Student: The target is an antibiotic biosynthesis monooxygenase from Sphingomonas.

Target sequence: MTRWLAPLLLALAPAALAAAEPAKGIVMVGEMIAHPGKGDALYARMQREIPPIPQTKGRRAYEVVRDGKNPDRVVIVEIWDSAEDHAASVKQIDPQAIREVKALMASMKGETFKR

Starting nanobody, numbered sequentially along the chain: QVQLQESGGGLVQAGGSLRLSCAASGGTSSISGMAWFRQAPGKAREFAAGISVGFGITDYEDSVKGRFTISRDNAKNTMYLQMNSLKPEDTAVYYCAANTDFMFPFLEDPEGYDYWGKGTQVTVSS

Here is the predicted structure of the unmutated complex.
């Protein structure tokens, strides 16, 4: 009769998988109405004014879309890790580019949501 | 349209403190961000601090970071700049500015702002 007491292997506690943090950051949804007939220019400028991806800190998504029935209506959806990262990215944009975009708009409105 | 009125400027000794106020009136629901700019004698107008409406995101020029605190009272449509540990190089006319661009609530470029106050003088003596 062979009695062997196997030592209890202490399972190494796995490094706790960091619990997934709740999604953080913001979602910005903006509607831009271009001056009449300036929708193509506004759309093109909003596509060109994005800093090189992936070097933009905190930008998770950037979508520029147009209303199929109103070519002067442009909608922007942005997702950022934080409002601070969004603000920092704006500081990197050429100020002349911002002035040119603003000159193309008749109006703008939108909302920012916490994730 | 939006009108901006600064107050709280004056003369103070180095190491002292001042609190500037900027009251906004008129069509203030369109304001997305506000900022303080300053212009020292013989210099260009430069960004000092900015704040977004909504989330209250702030930014500061490096030379004032840690000494100046920007804040806003949404109910009063009034922005404040608490200036501590003042130095003679802080001597300038301080301007309040407001922006109505939802996507760009505040900028370092003064040409990005739609509305301006008349300025308030801050003088820091040695």
């Amino acid at each position: 009769m062979t009695r062997w007491l196997a030592p209890l292997l202490l399972a190494l506690a796995p490094a706790a998988l960091a619990a997934a943090e709740p999604a953080k950051g913001i979602v910005m949804v903006g509607e831009m109405i271009a001056h009449p007939g300036k929708g193509d220019a506004l759309y093109a400028r909003m596509q060109r004014e994005i800093p090189p991806i992936p070097q933009t800190k905190g930008r998770r998504a950037y979508e520029v879309v147009r209303d199929g029935k109103n070519p002067d209506r442009v909608v922007i959806v942005e997702i950022w890790d934080s409002a601070e990262d969004h603000a920092a990215s704006v500081k990197q944009i050429d100020p002349q580019a911002i002035r040119e975009v603003k000159a193309l708009m008749a109006s703008m409105k939108g909302e920012t949501f916490k994730r | 349209q939006v009108q901006l009125q600064e107050s709280g400027g004056g003369l103070v000794q180095a190491g002292g403190s001042l609190r500037l106020s900027c009251a906004a009136s008129g069509g203030t629901s369109s304001i997305s961000g506000m900022a303080w700019f300053r212009q020292a004698p013989g210099k260009a107008r430069e960004f000092a601090a900015g704040i977004s409406v909504g989330f209250g995101i702030t930014d500061y020029e490096d030379s004032v970071k840690g000494r100046f605190t920007i804040s806003r009272d949404n109910a009063k449509n009034t922005m404040y700049l608490q200036m501590n540990s003042l130095k003679p190089e802080d001597t300038a006319v301080y301007y309040c500015a407001a922006n109505t661009d939802f996507m760009f609530p505040f900028l370092e470029d003064p040409e990005g702002y739609d509305y301006w106050g008349k300025g308030t003088q801050v003088t820091v003596s040695s």

All structures and outcomes here are computed predictions, untested by experiment. Is the binder change F102L likely to hurt the interaction?

Tutor: Yes, it is predicted to hurt it. F102, in the binder's CDR3 loop, lies against target strand residues M28, G30, M108 and G110 through T112. With leucine, no reliable binding arrangement emerges, suggesting that this surface prefers a broad, flat ring to a smaller branched chain.

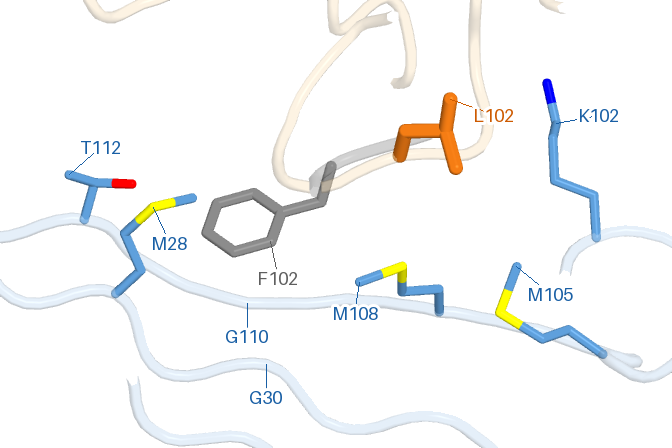
F102L overlaid on the parent pose near target M28, G30 and M108, with the old side chain gray, the new orange and target residues blue. Only one of the repeated predictions is pictured each time, with dashes for its possible hydrogen bonds; the text follows the consensus of the predictions, so the two can differ.

Student: Tell me whether N99E with M103G affects binding.

Tutor: It seems to: predicted binding weakens. In CDR3, N99 only grazes target K102, whereas M103 nestles against target M28, I76, E78 and M108 and makes a backbone hydrogen bond to H86. This candidate cannot be placed with confidence. Glycine plausibly leaves a cavity, though the new charge may also matter.

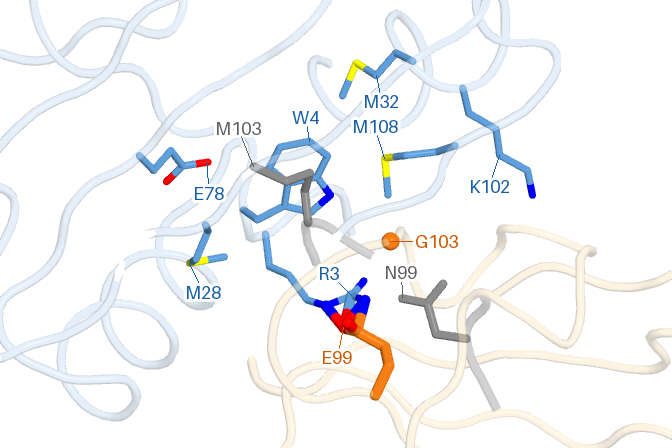
M103G and N99E, with target M28, E78, K102 and M108.

Student: Does M103F with F106L favour binding or disfavour it?

Tutor: The prediction strongly favours it, and this becomes the parent sequence. F103 keeps methionine's packing partners and adds target G30 and M32, so the ring probably fills this largely nonpolar pocket better. Binder F106 only brushed target A87, and L106 has no lasting contact. Binder F104 gains target M108, while F102 loses target T112. The contacts point to position 103, but neither change appears alone.

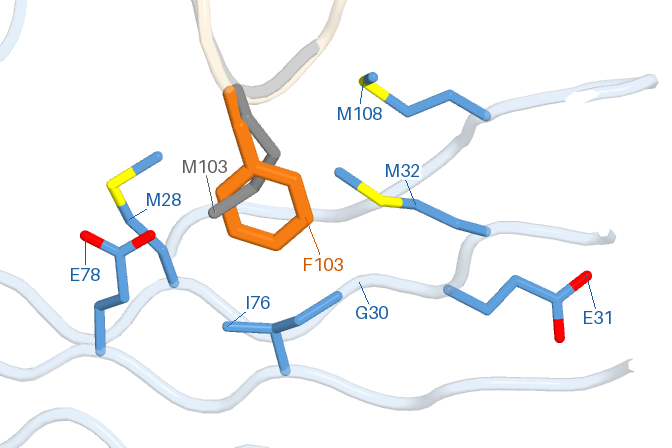
M103F among target M28, G30, M32, I76, E78 and M108.

Student: Predict the direction in which D59N with P105T shifts affinity.

Tutor: Downward; predicted affinity drops sharply. D59, in CDR2, forms a salt bridge with target K91, and P105 in CDR3 skims target H86. The candidate has no dependable pose. Asparagine removes the charge and threonine may loosen the loop, so either could be responsible.

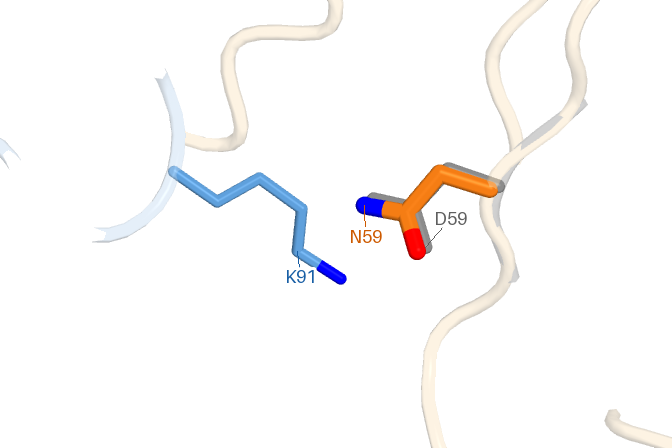
D59N overlaid on the parent pose beside target K91.

Student: Does the candidate with D59Y and F102N enhance binding?

Tutor: No, it greatly reduces modelled binding, and its placement is uncertain. Tyrosine cannot supply the charge that paired with target K91, and small, polar asparagine seems a poor substitute for the ring covering target M28, G30 and M108 through E111.

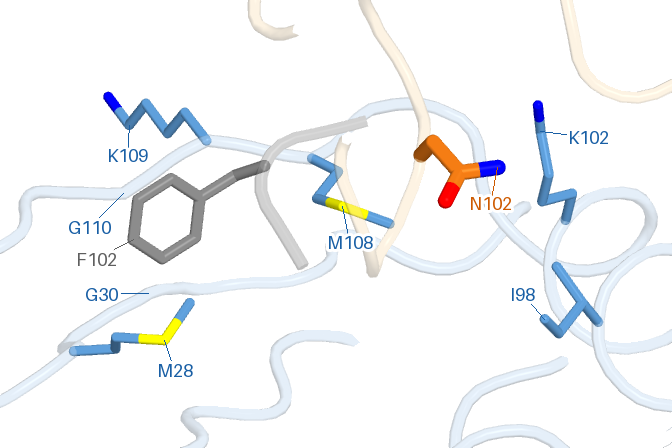
F102N overlaid on the parent pose near target M28, G30 and M108.

Student: Is F104T with D109E likely to hurt the interaction?

Tutor: Yes, severely, according to the prediction. In CDR3, F104 sits in a hydrophobic cluster of target M32, I50, V90, I98 and M108, while D109 pairs with target R99. No convincing complex emerges afterward. Glutamate keeps the charge, so the loss of bulk with threonine is the likelier cause, though unproven.

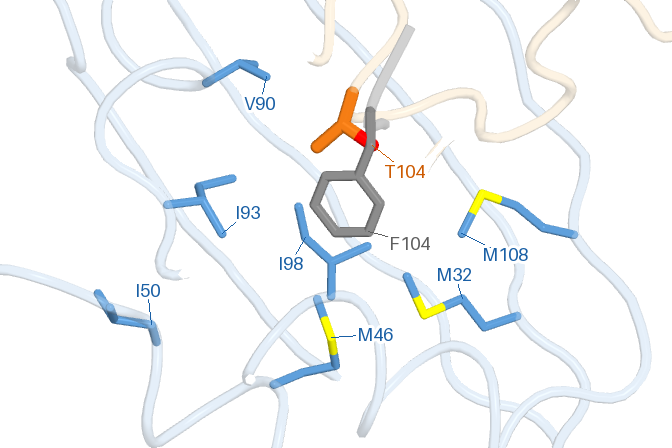
F104T among target M32, I50, V90, I98 and M108.

Student: Tell me whether F102K with D109E affects binding.

Tutor: It seems to: computed binding weakens greatly, with no trustworthy pose. Lysine puts a charge where the ring met target M28 and M108, which is probably costly to bury. The longer acid at binder position 109 might also disturb the salt bridge to target R99.

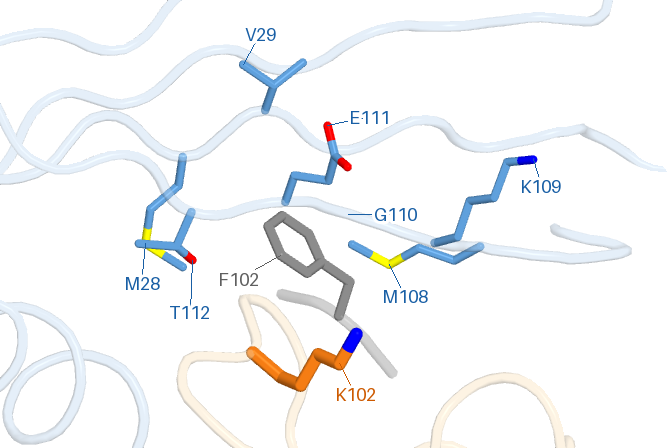
F102K with target M28, M108, G110 and E111.

Student: Does I57V with F103G favour binding or disfavour it?

Tutor: The prediction disfavours it, and the binder sits differently. Where F103 filled its pocket, glycine merely grazes target V90. Binder position 57, in CDR2, moves from target A83 and E84 to P95. Losing the ring may remove an anchor that sets the binder's orientation.

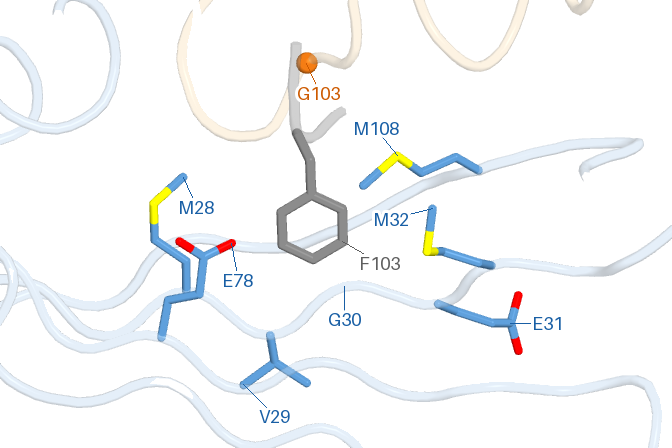
F103G with target M28, G30, M32, E78 and M108.

Student: Predict the direction in which F103H shifts affinity.

Tutor: Downward; affinity is expected to drop steeply, and no clear binding arrangement remains. Histidine is aromatic too, but smaller and more polar. The pocket lined by target M28, M32, I76 and M108 therefore appears to need hydrophobic bulk, which a ring alone does not guarantee.

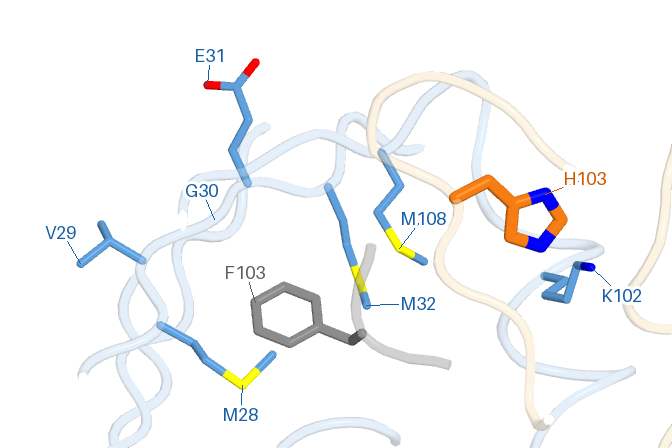
F103H overlaid on the parent pose near target M28, M32 and M108.

Student: Does the candidate with I57V and G112L enhance binding?

Tutor: Yes, it enhances predicted binding, and both changes enter the parent sequence. V57 still rests against target A83 and E84. L112, in CDR3, keeps glycine's backbone hydrogen bond to target K102 and adds packing against the helix at P95, I98 and R99. That added surface plausibly helps, though valine may contribute.

Elsewhere, binder P105 gains contact with target H86 and binder D114 a salt bridge to K102, while binder F102 and L107 ease away from target G30 and I98, respectively.

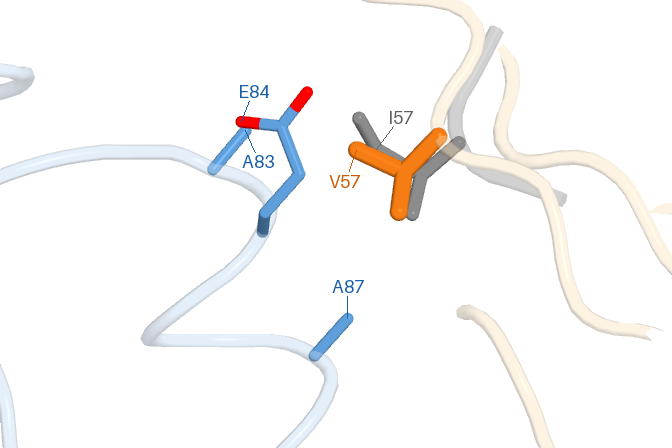
I57V beside target A83, E84 and A87.

Student: Is F102E with E111W likely to hurt the interaction?

Tutor: Yes, the modelled interaction weakens. Binder E102 hydrogen-bonds to target T112 but gives up M28, M108 and K109. Binder W111, in CDR3, leans on target R99 without the former salt bridge. Binder F103 gains target V29, but D101 loses target K102 and F104 loses M32 and M108. The new contacts apparently cannot repay these losses.

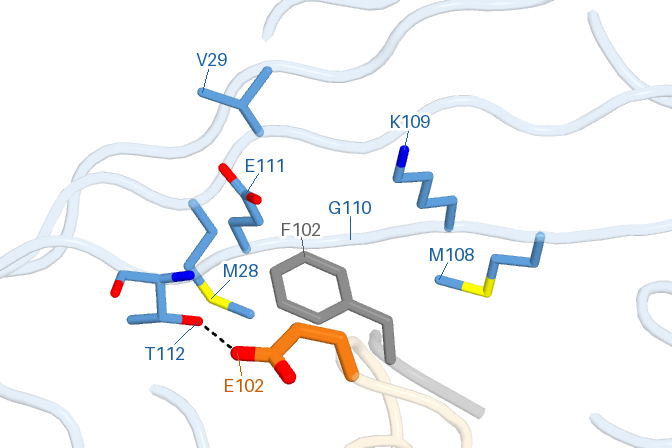
F102E with target M28, M108, G110, E111 and T112.

Student: Tell me whether T100V with F102N affects binding.

Tutor: It seems to: predicted binding is much weaker. In CDR3, V100 loses threonine's faint contact with target M108, and N102 only brushes target K102 and M108. Binder D101 and F104 shed the same contacts as in the previous candidate, suggesting that F102 also helps seat its neighbours.

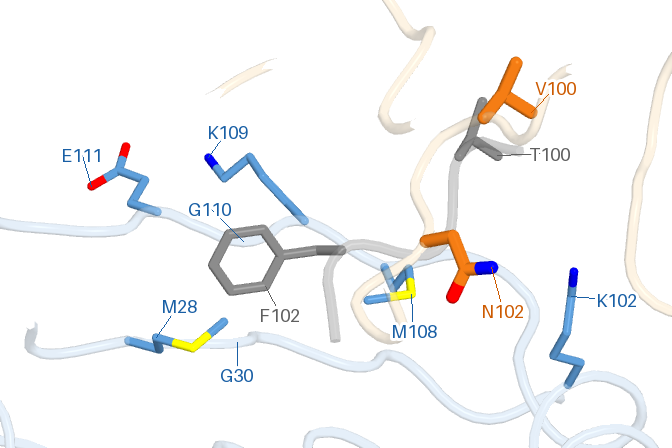
F102N and T100V, with target M28, K102 and M108.

Student: Does L112V favour binding or disfavour it?

Tutor: The prediction strongly disfavours it. Valine retains target R99 and the backbone hydrogen bond to K102, but misses P95 and I98, and binder F104 loses target M32. As a lone change, it suggests that leucine's extra reach toward the helix matters.

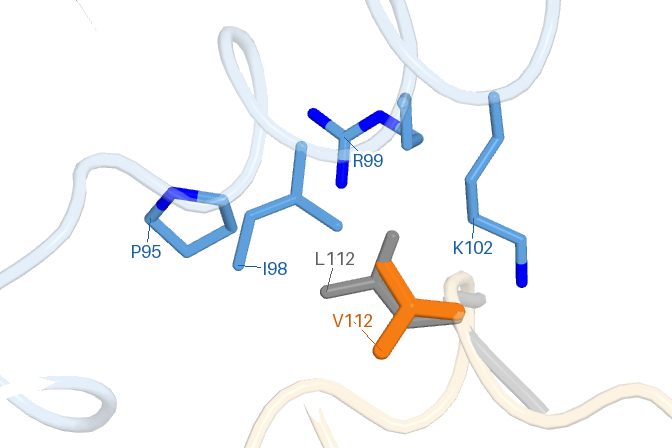
L112V beside target P95, I98, R99 and K102.

Student: Predict the direction in which L106A with D114Y shifts affinity.

Tutor: Downward; computed affinity falls a long way. In CDR3, alanine gives up light contacts with target A87 and K91, while tyrosine removes the salt bridge to target K102 and finds no steady partner. The lost charge pair is a plausible cause, but alanine may share the blame.

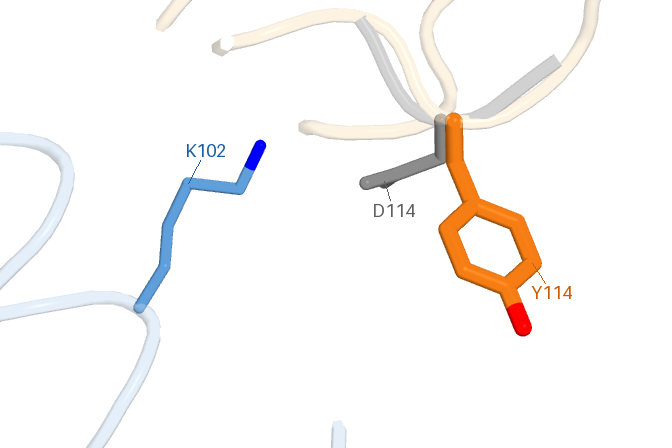
D114Y with target K102.

Student: Does the L107V candidate enhance binding?

Tutor: Yes, predicted binding improves, and V107 joins the parent sequence. Both leucine and valine at this CDR3 position only skim target V90 and I98, so the contacts do not explain the gain.

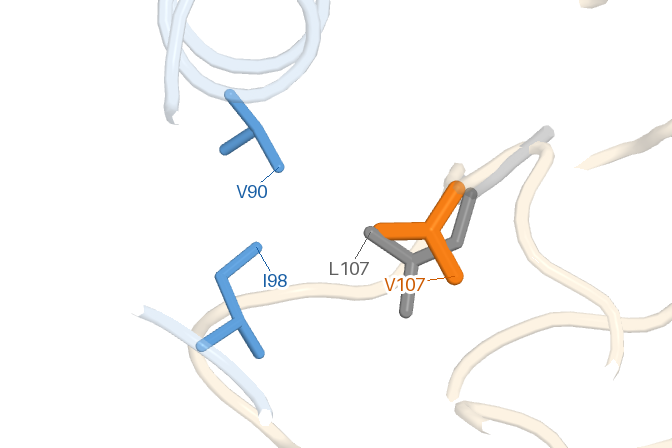
L107V near target V90 and I98.

Student: Is F104Y with L112Y likely to hurt the interaction?

Tutor: Yes, a large loss is predicted. Y104 keeps target V90, I93 and I98 but loses M32, I50 and M108, perhaps because its hydroxyl suits that greasy cluster poorly. Binder Y112 trades packing on target P95 for K102. Binder F102 gains target V29 and G30, but F103, P105 and D109 lose target M28, H86 and P95, respectively. Either tyrosine could drive this rearrangement.

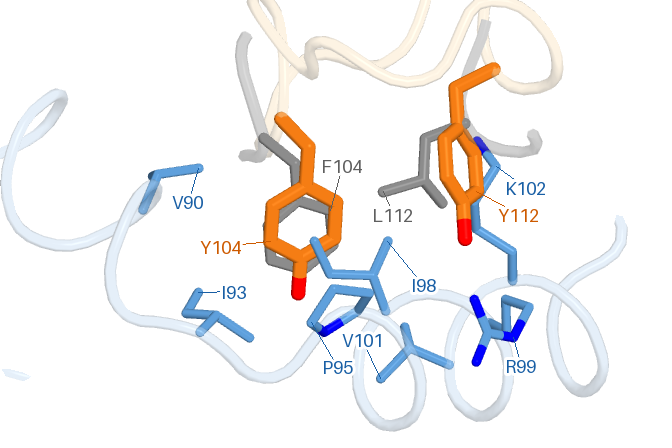
F104Y and L112Y, with target V90, I93, P95, I98, R99 and K102.

Student: Tell me whether F102Y with L112K affects binding.

Tutor: It seems to: modelled binding weakens drastically, leaving the pose unresolved. Tyrosine adds a hydroxyl to the ring that lay on target M28 and M108 through E111. Lysine replaces leucine's hydrophobic contact with a positive charge that target R99 may repel. Their effects cannot be separated here.

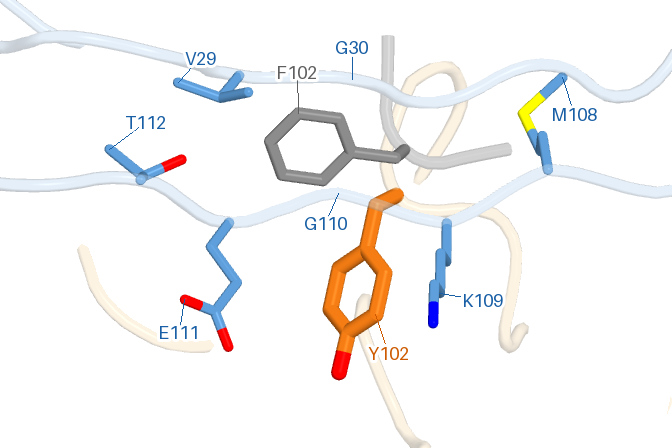
F102Y with target M108, K109, G110 and E111.

Student: Which candidate is best overall?

Tutor: The one carrying I57V, M103F, F106L, L107V and G112L. It has a confidently modelled interface and is predicted to bind far better than the start.

Its sequence is: QVQLQESGGGLVQAGGSLRLSCAASGGTSSISGMAWFRQAPGKAREFAAGISVGFGVTDYEDSVKGRFTISRDNAKNTMYLQMNSLKPEDTAVYYCAANTDFFFPLVEDPELYDYWGKGTQVTVSS

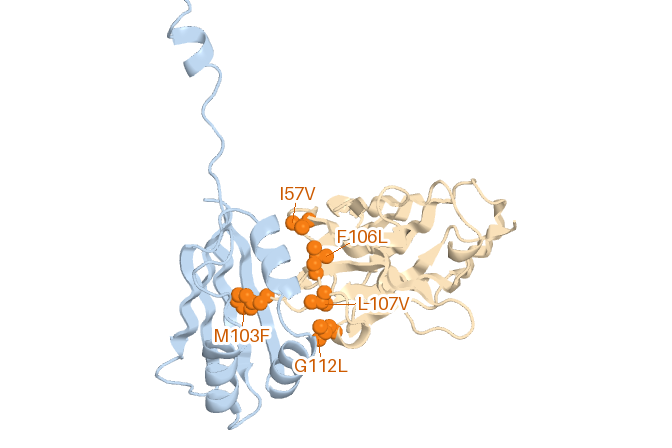
The final complex, with the target pale blue, the binder pale orange and side chains that differ from the start as orange spheres.

Student: What does this target want from a binder?

Tutor: The predictions favour three consecutive phenylalanines in CDR3: F102 across the target's strands, F103 in the pocket around M28, M32 and I76, and F104 in the cluster around I50, V90 and I98. They also favour leucine at binder position 112, long enough to reach target P95 and I98, and valine at 107. In CDR2, F55 and V57 add nonpolar packing near target I26 and A83.

Around that core, the favoured design keeps acids facing the target's basic residues: D59 with K91, D109 and E111 with R99, and D101 and D114 with K102. The predictions argue against shrinking the three rings or making them polar, shortening L112, or removing those charges, although much of that evidence, including everything on the acids, comes from paired changes.